# Side-chain changes in a nanobody against ribosomal protein L22

The target was 50S ribosomal protein L22 from Candidatus Nasuia deltocephalinicola.

Target sequence: MFFYYSFKNINVSLKKIKNFSYIILKFSNYLFEILFYLNFYFNKSSFILKKIFFYVLNDLKNKKKFFLNYYIDSLIFSKGNLYKRFNYRAKGKTDIILKKFCNIFLIIKI

Starting nanobody, numbered sequentially along the chain: QVQLVESGGGLVQVGGSLRLSCVVSGSTFRYRPIGWYRQAPGKRREMVADITGMGLEEYAGSVKGRFTISRDNAKKTSYLQMNNVKPEDTGVYYCRLHSRDDYWGQGTQVTVSS

Modelled complex:
Amino acid sequence: MFFYYSFKNINVSLKKIKNFSYIILKFSNYLFEILFYLNFYFNKSSFILKKIFFYVLNDLKNKKKFFLNYYIDSLIFSKGNLYKRFNYRAKGKTDIILKKFCNIFLIIKI
Amino acid sequence: QVQLVESGGGLVQVGGSLRLSCVVSGSTFRYRPIGWYRQAPGKRREMVADITGMGLEEYAGSVKGRFTISRDNAKKTSYLQMNNVKPEDTGVYYCRLHSRDDYWGQGTQVTVSS
Repeated sequence: MFFYYSFKNINVSLKKIKNFSYIILKFSNYLFEILFYLNFYFNKSSFILKKIFFYVLNDLKNKKKFFLNYYIDSLIFSKGNLYKRFNYRAKGKTDIILKKFCNIFLIIKI
Repeated sequence: QVQLVESGGGLVQVGGSLRLSCVVSGSTFRYRPIGWYRQAPGKRREMVADITGMGLEEYAGSVKGRFTISRDNAKKTSYLQMNNVKPEDTGVYYCRLHSRDDYWGQGTQVTVSS
């Protein structure tokens, strides 16, 4: 049985979160176990994945009795929006900050 | 080639105990959840217990406190200790090695007699 989740316009670069997800998925493909491992990481990608997976865990837990066997069948990242943000500094200097967004697609097998 | 073989089934009296074993071959066992399911005649297969690669255990409400799941990674084996068995525990017990492609054993019959 498959469950589908989509998370659009997450403020993180595709490259960063995709590379991090590859590392974390080497430990486990099971949602609850991944949430456990994410507690040992303190980067932006880990906080985003923790928030997403915790939401999915709670949504499915309300629908099903058992939660330890939620298997991540697919975790797919696609390019989202790119915004330029201007950061005005003292003495007339201007920095350009690129705000990168990512779309995340998740399929859970039970 | 992955194979799961259940054993330890048979006839047991109400209130008695039985220990089921599931031996896994041809696959990495250590990190995969393994579970026990049962099917009574004319009923759907139901989950009884599950144990993760990390050793976290989960039980159906009908068996909680009576059944204990365990695993031995060195022997690639899972055990289901069935204590204080009831007539409703009668059925075919299957082990499942959980991954993207599920692997199932052939099943072992457990019959609880009064």

All structures and outcomes here were computed, and none was measured in an assay.

## Contacts across the binder's CDR loops

The first variant combined P33S in CDR1 with L56I in CDR2. P33 had rested against target Y30, and L56 against target F32 and L68. In the prediction, this variant looked like a far worse binder than the start, which remained the working design. It had no reliable placement on the target, and the effects of the two changes could not be separated.

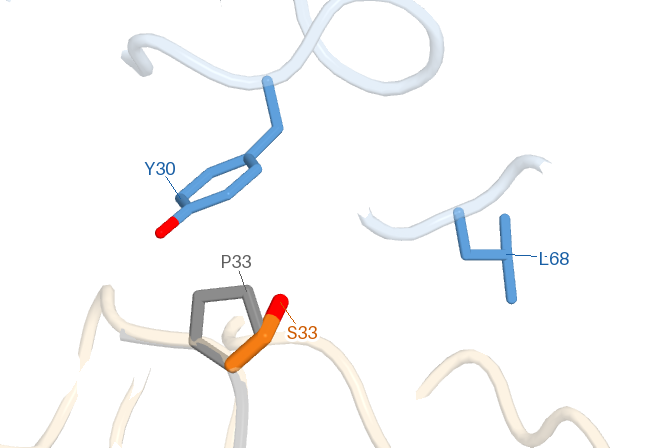
P33S is overlaid on the earlier pose near target Y30 and L68, with the old side chain gray, the new one orange and target residues blue. Only one of the repeated predictions is pictured each time, with dashes for its possible hydrogen bonds; a bond that most other predictions lack is treated as absent in the text.

D50E was paired with D102L. D50 had only grazed target L68 and N69, whereas D102 in CDR3 formed a salt bridge with target K109. Here the changes sharply lowered predicted binding and were dropped. No dependable pose emerged. Leucine cannot keep the salt bridge, a plausible cost, although the longer acid at position 50 may also have contributed.

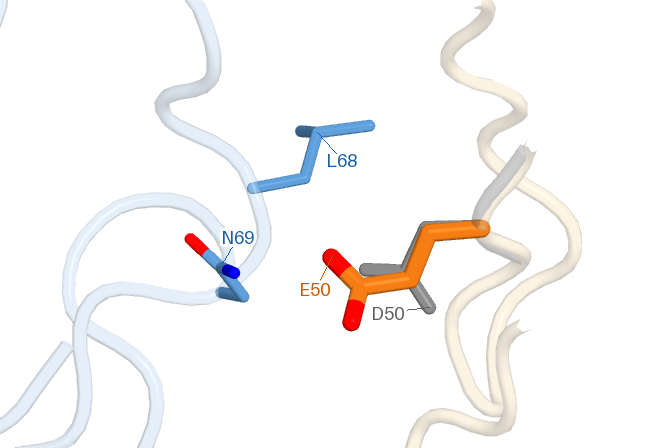
D50E is overlaid on the earlier pose beside target L68 and N69.

## CDR2 and the target's helical surface

L56F and E57H were introduced together. L56 had lain against target F32 and L68, while E57 scarcely reached target L68. With both changes, binding was predicted to improve, and this variant became the working design. F56 kept the leucine's partners and added target F36, and binder M54 gained a backbone hydrogen bond to target E33. H57 remained peripheral. A ring fitting among the target's phenylalanines was the likelier explanation, though neither change was made alone.

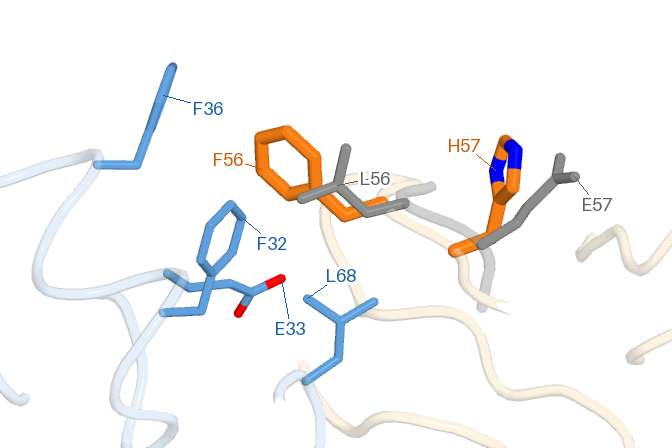
L56F and E57H are shown with target F32, E33, F36 and L68.

F56I replaced the ring touching target F32, F36 and L68 with a smaller, beta-branched side chain. The modelled variant looked like a much weaker binder than the working design, so F56 stayed. No convincing pose was found. Since leucine had supported an interface here, isoleucine's shape probably mattered as well as the missing ring. It might also have been enough to explain the first variant's result.

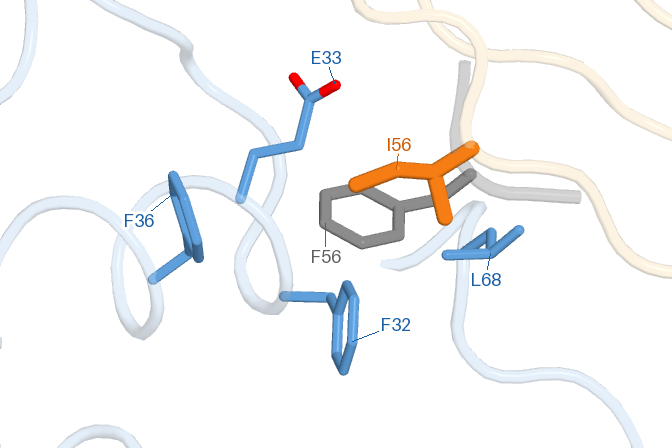
F56I is shown with target F32, E33, F36 and L68.

T52K changed a threonine that hydrogen-bonded to target E33 and sat against both it and target L68. Here the change greatly reduced predicted binding and was not kept. The binder could not be placed with confidence. Although lysine can pair with glutamate, this site probably had room only for a short hydrogen-bond donor.

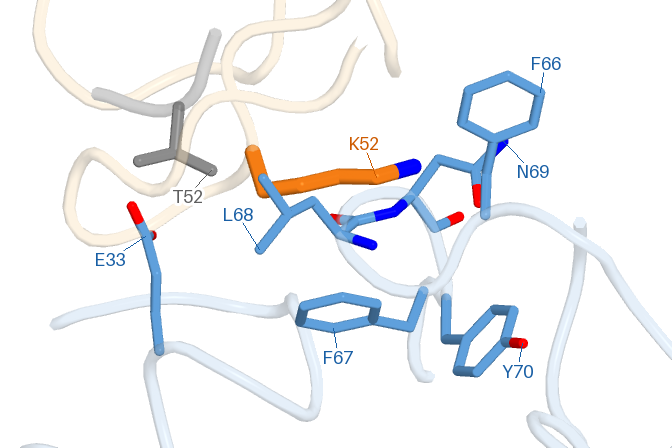
T52K is overlaid on the earlier pose near target E33 and F66 through Y70.

G53N added a side chain to a glycine whose backbone hydrogen-bonded to target E33. With asparagine there, binding was expected to weaken, and G53 was retained. The local bond survived, but binder R100 lost its backbone hydrogen bond to target K109. Glycine may have allowed a loop shape less accessible to other residues, though the contacts did not establish this.

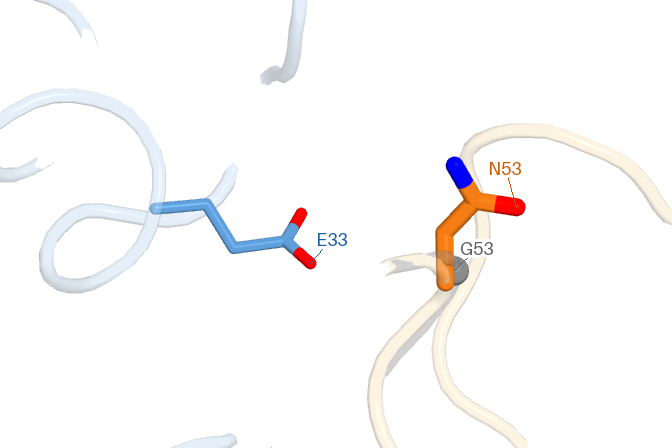
G53N is shown beside target E33.

## CDR3 and the target's strands

R100N altered an arginine that lay against target Y71, formed a salt bridge with target D73 and bonded through its backbone to target K109. The variant looked like a far poorer binder in the prediction and was set aside. It yielded no trustworthy pose. Short, neutral asparagine probably lacked the reach and charge suited to this surface.

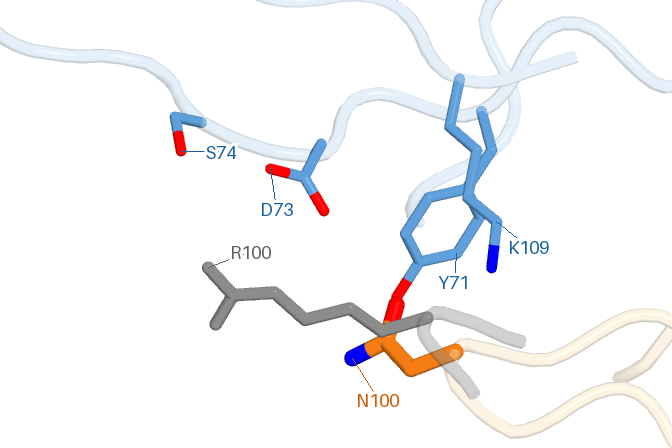
R100N is shown with target Y71, D73, S74 and K109.

D101E lengthened an acid that only brushed target K109. Here the change kept predicted binding about steady, and the working design retained D101. E101 made no consistent target contact, which probably explained the tolerance. The backbone bond from binder R100 to target K109 disappeared again, suggesting that its loss alone had not accounted for the G53N result.

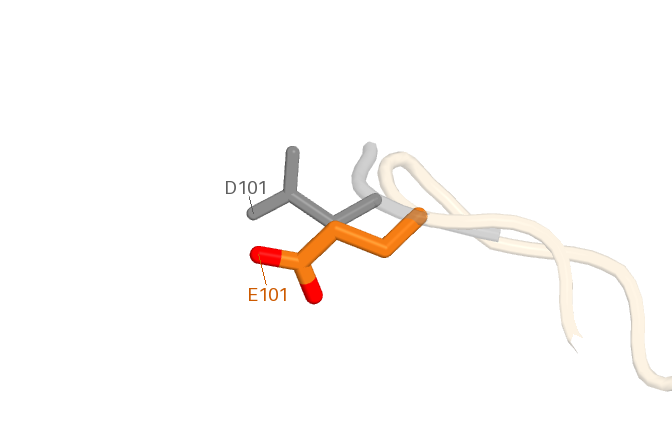
D101E is shown with no target residue close enough to draw.

## Target Y30 and the surrounding interface

P33A replaced the CDR1 proline that rested on target Y30. With alanine introduced, binding was predicted to improve greatly, and the variant became the working design. A33 kept that contact and added a backbone hydrogen bond to the same tyrosine. Binder H98 exchanged its packing against target Y30 for target K109 and I110, binder F56 reached target E33, and binder R96 no longer sat near the like charge of target K109. Unlike proline, alanine has a backbone NH and no constraining ring, which may have permitted the new bond and let the interface settle. Serine shares those features but had been tried only alongside L56I.

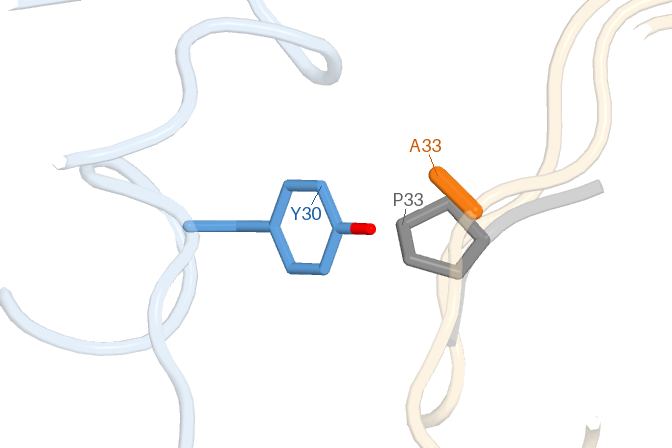
P33A is shown beside target Y30.

E58W and R100W placed tryptophans in CDR2 and CDR3. E58 had touched target F66 and L68 and hydrogen-bonded to the backbone of target F67 and L68, while R100 had engaged target Y71, D73 and K109. The modelled variant looked far worse than the working design and was discarded. No pose was reliable. Lost polar contacts or added bulk at either site could have been responsible.

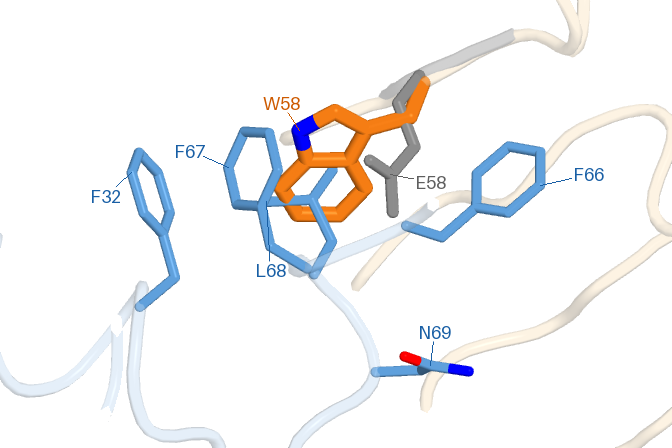
E58W is overlaid on the earlier pose near target F32 and F66 through N69.

G53P changed the CDR2 glycine, by then in only slight contact with target E33. Here proline lowered computed binding severely, so glycine stayed. The variant had no well-defined placement. Together with G53N, this suggested that the loop needed glycine's small size or backbone freedom, the latter being especially restricted by proline.

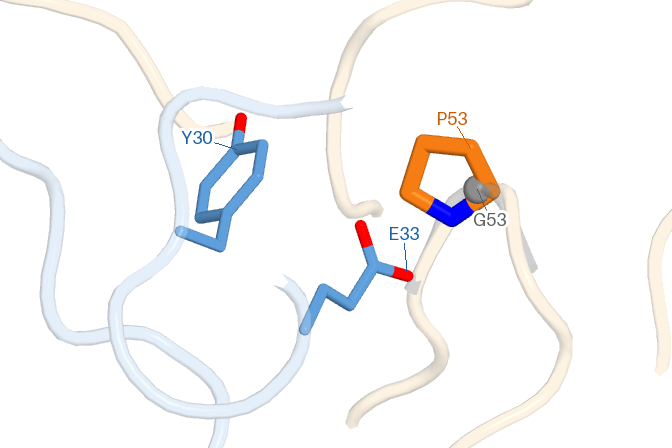
G53P is overlaid on the earlier pose near target Y30 and E33.

Y31F removed the hydroxyl from a CDR1 tyrosine that grazed target Y30. With this change, binding was expected to stay about the same, and Y31 was kept. F31 was equally marginal to the interface, so the hydroxyl appeared to contribute little.

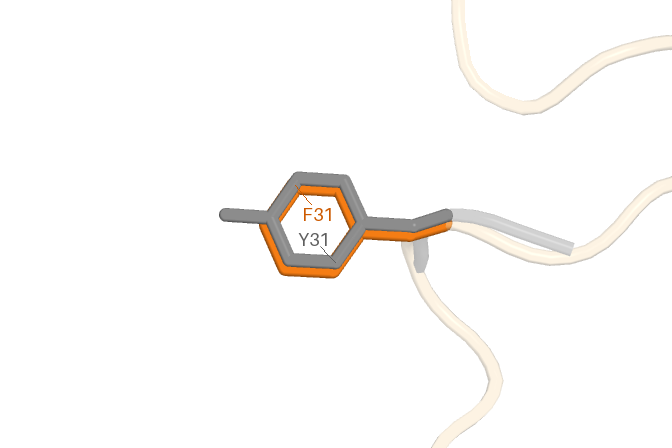
Y31F is shown with no target residue near enough to include.

Y59M replaced a CDR2 tyrosine that only just reached target F66. In the prediction, the variant looked like neither a better nor a worse binder, and it was not carried forward. M59 made the same faint contact, suggesting that no ring was required there.

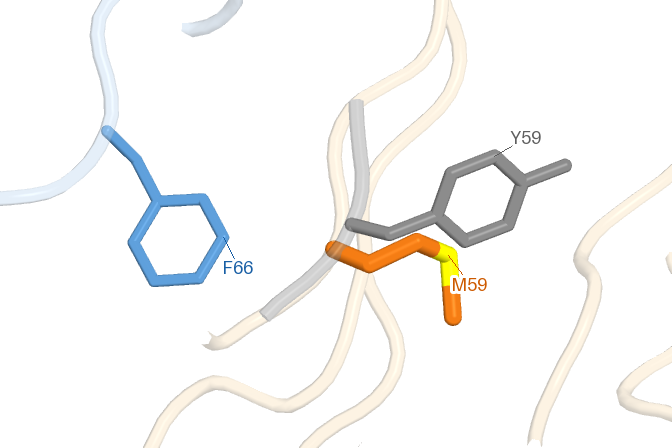
Y59M is shown beside target F66.

R32K exchanged one positive side chain for another at a CDR1 position that brushed target Y30. Here the change raised predicted binding and entered the working design. K32 touched that tyrosine just as lightly, so the contacts did not explain the gain.

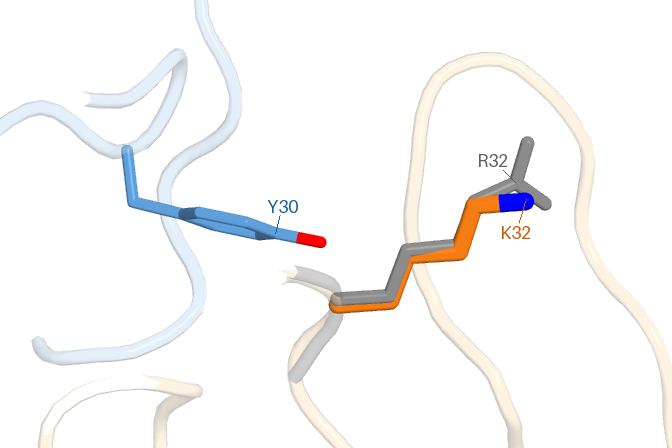
R32K is shown beside target Y30.

## CDR2 and the target's F66–N69 loop

E58Y changed the glutamate that lay against target F66 and L68 and bonded to the backbone of target F67 and L68. With tyrosine introduced, binding was predicted to weaken greatly, and E58 was retained. Y58 preserved the packing but lost both hydrogen bonds. Binder T52, F56 and H98 also lost interactions with target L68, F32 and N69, respectively, and binder R96 again approached target K109. The carboxylate, a good acceptor for backbone NH groups, had probably held the wider interface in register.

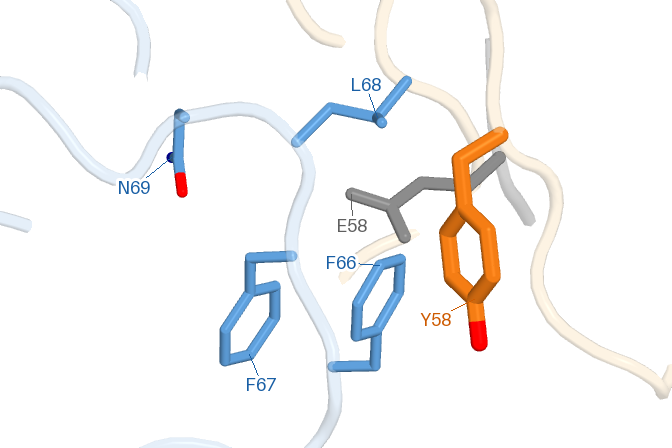
E58Y is shown with target F66, F67, L68 and N69.

E58I put a branched hydrocarbon in place of the same backbone-binding glutamate. The modelled variant looked like a much worse binder than the working design and was rejected. The nanobody adopted a different pose, with I58 against target I23, K26 and F27. This supported the inference that hydrophobic contact could not substitute for the glutamate's hydrogen bonds.

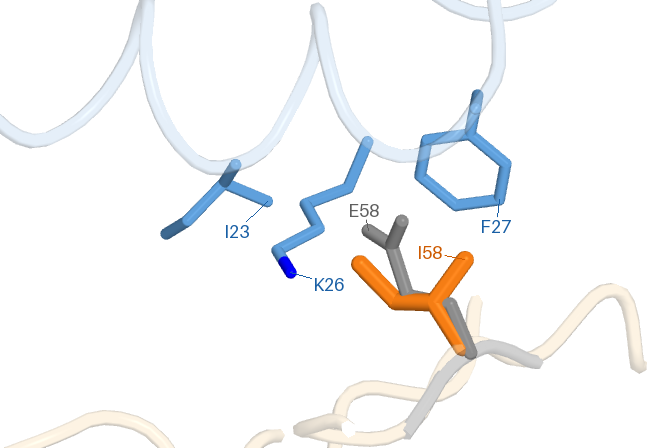
E58I is shown near target I23, K26 and F27, with the old binder overlaid on the new pose.

Y59L substituted leucine for the tyrosine at the edge of target F66. Here the change left predicted binding essentially level, and Y59 stayed. Like methionine, leucine only skimmed that residue, consistent with a tolerant, peripheral position.

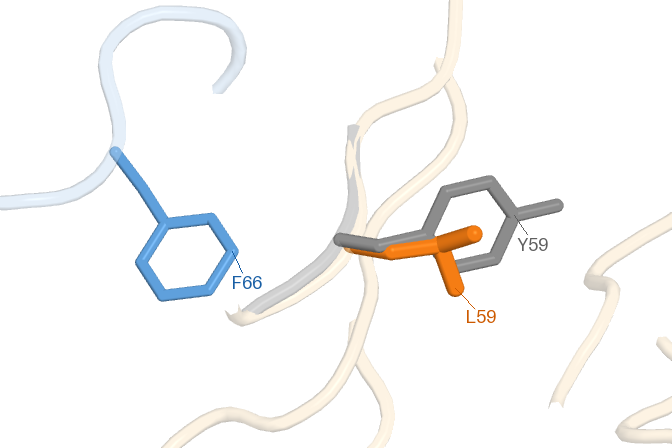
Y59L is shown beside target F66.

## The interface as a whole

The best design carried R32K, P33A, L56F and E57H. It was predicted to bind far better than the start, and its interface was modelled with confidence.

Final sequence: QVQLVESGGGLVQVGGSLRLSCVVSGSTFRYKAIGWYRQAPGKRREMVADITGMGFHEYAGSVKGRFTISRDNAKKTSYLQMNNVKPEDTGVYYCRLHSRDDYWGQGTQVTVSS

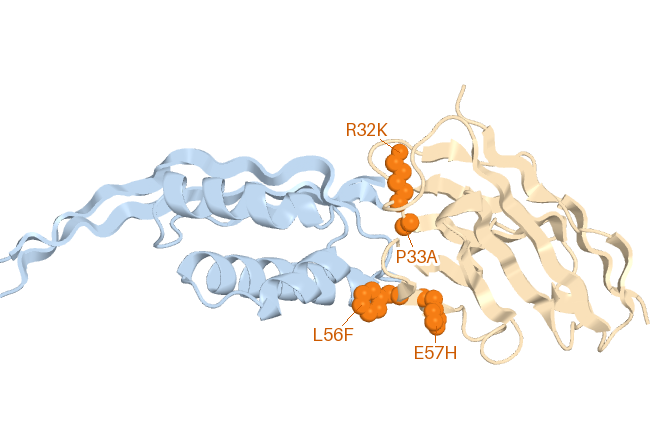
The final complex is shown with the target pale blue, the binder pale orange and the side chains that differ from the start as orange spheres.

In CDR2, the predictions favored hydrophobic packing combined with well-placed hydrogen bonds. Aromatic F56 lay among target F32, F36 and L68, and M54 covered target E33, F36 and Y37. Short, polar T52 bonded to target E33, and glycine was preferred at position 53. E58 supplied a carboxylate for the backbone of target F67 and L68, while framework M47 rested on target F66.

In CDR1, they favored small A33, with its backbone free to bond to target Y30, and lysine over arginine at position 32 for unclear reasons. In CDR3, H98 bonded to target Y30, N69 and K109, while S99 and R100 lay on target Y71 and made backbone bonds to target K109. Long, basic R100 was preferred to asparagine, although its salt bridge to target D73 was absent from the final model. Acidic D102 paired with target K109 but was never changed alone, and binder M47, M54, H98 and S99 were never varied.

The predictions argued against isoleucine at binder position 56, lysine at 52, asparagine or proline at 53, and aromatic or aliphatic replacements for E58. The changes tried at peripheral positions 31, 59 and 101 made little difference to predicted binding.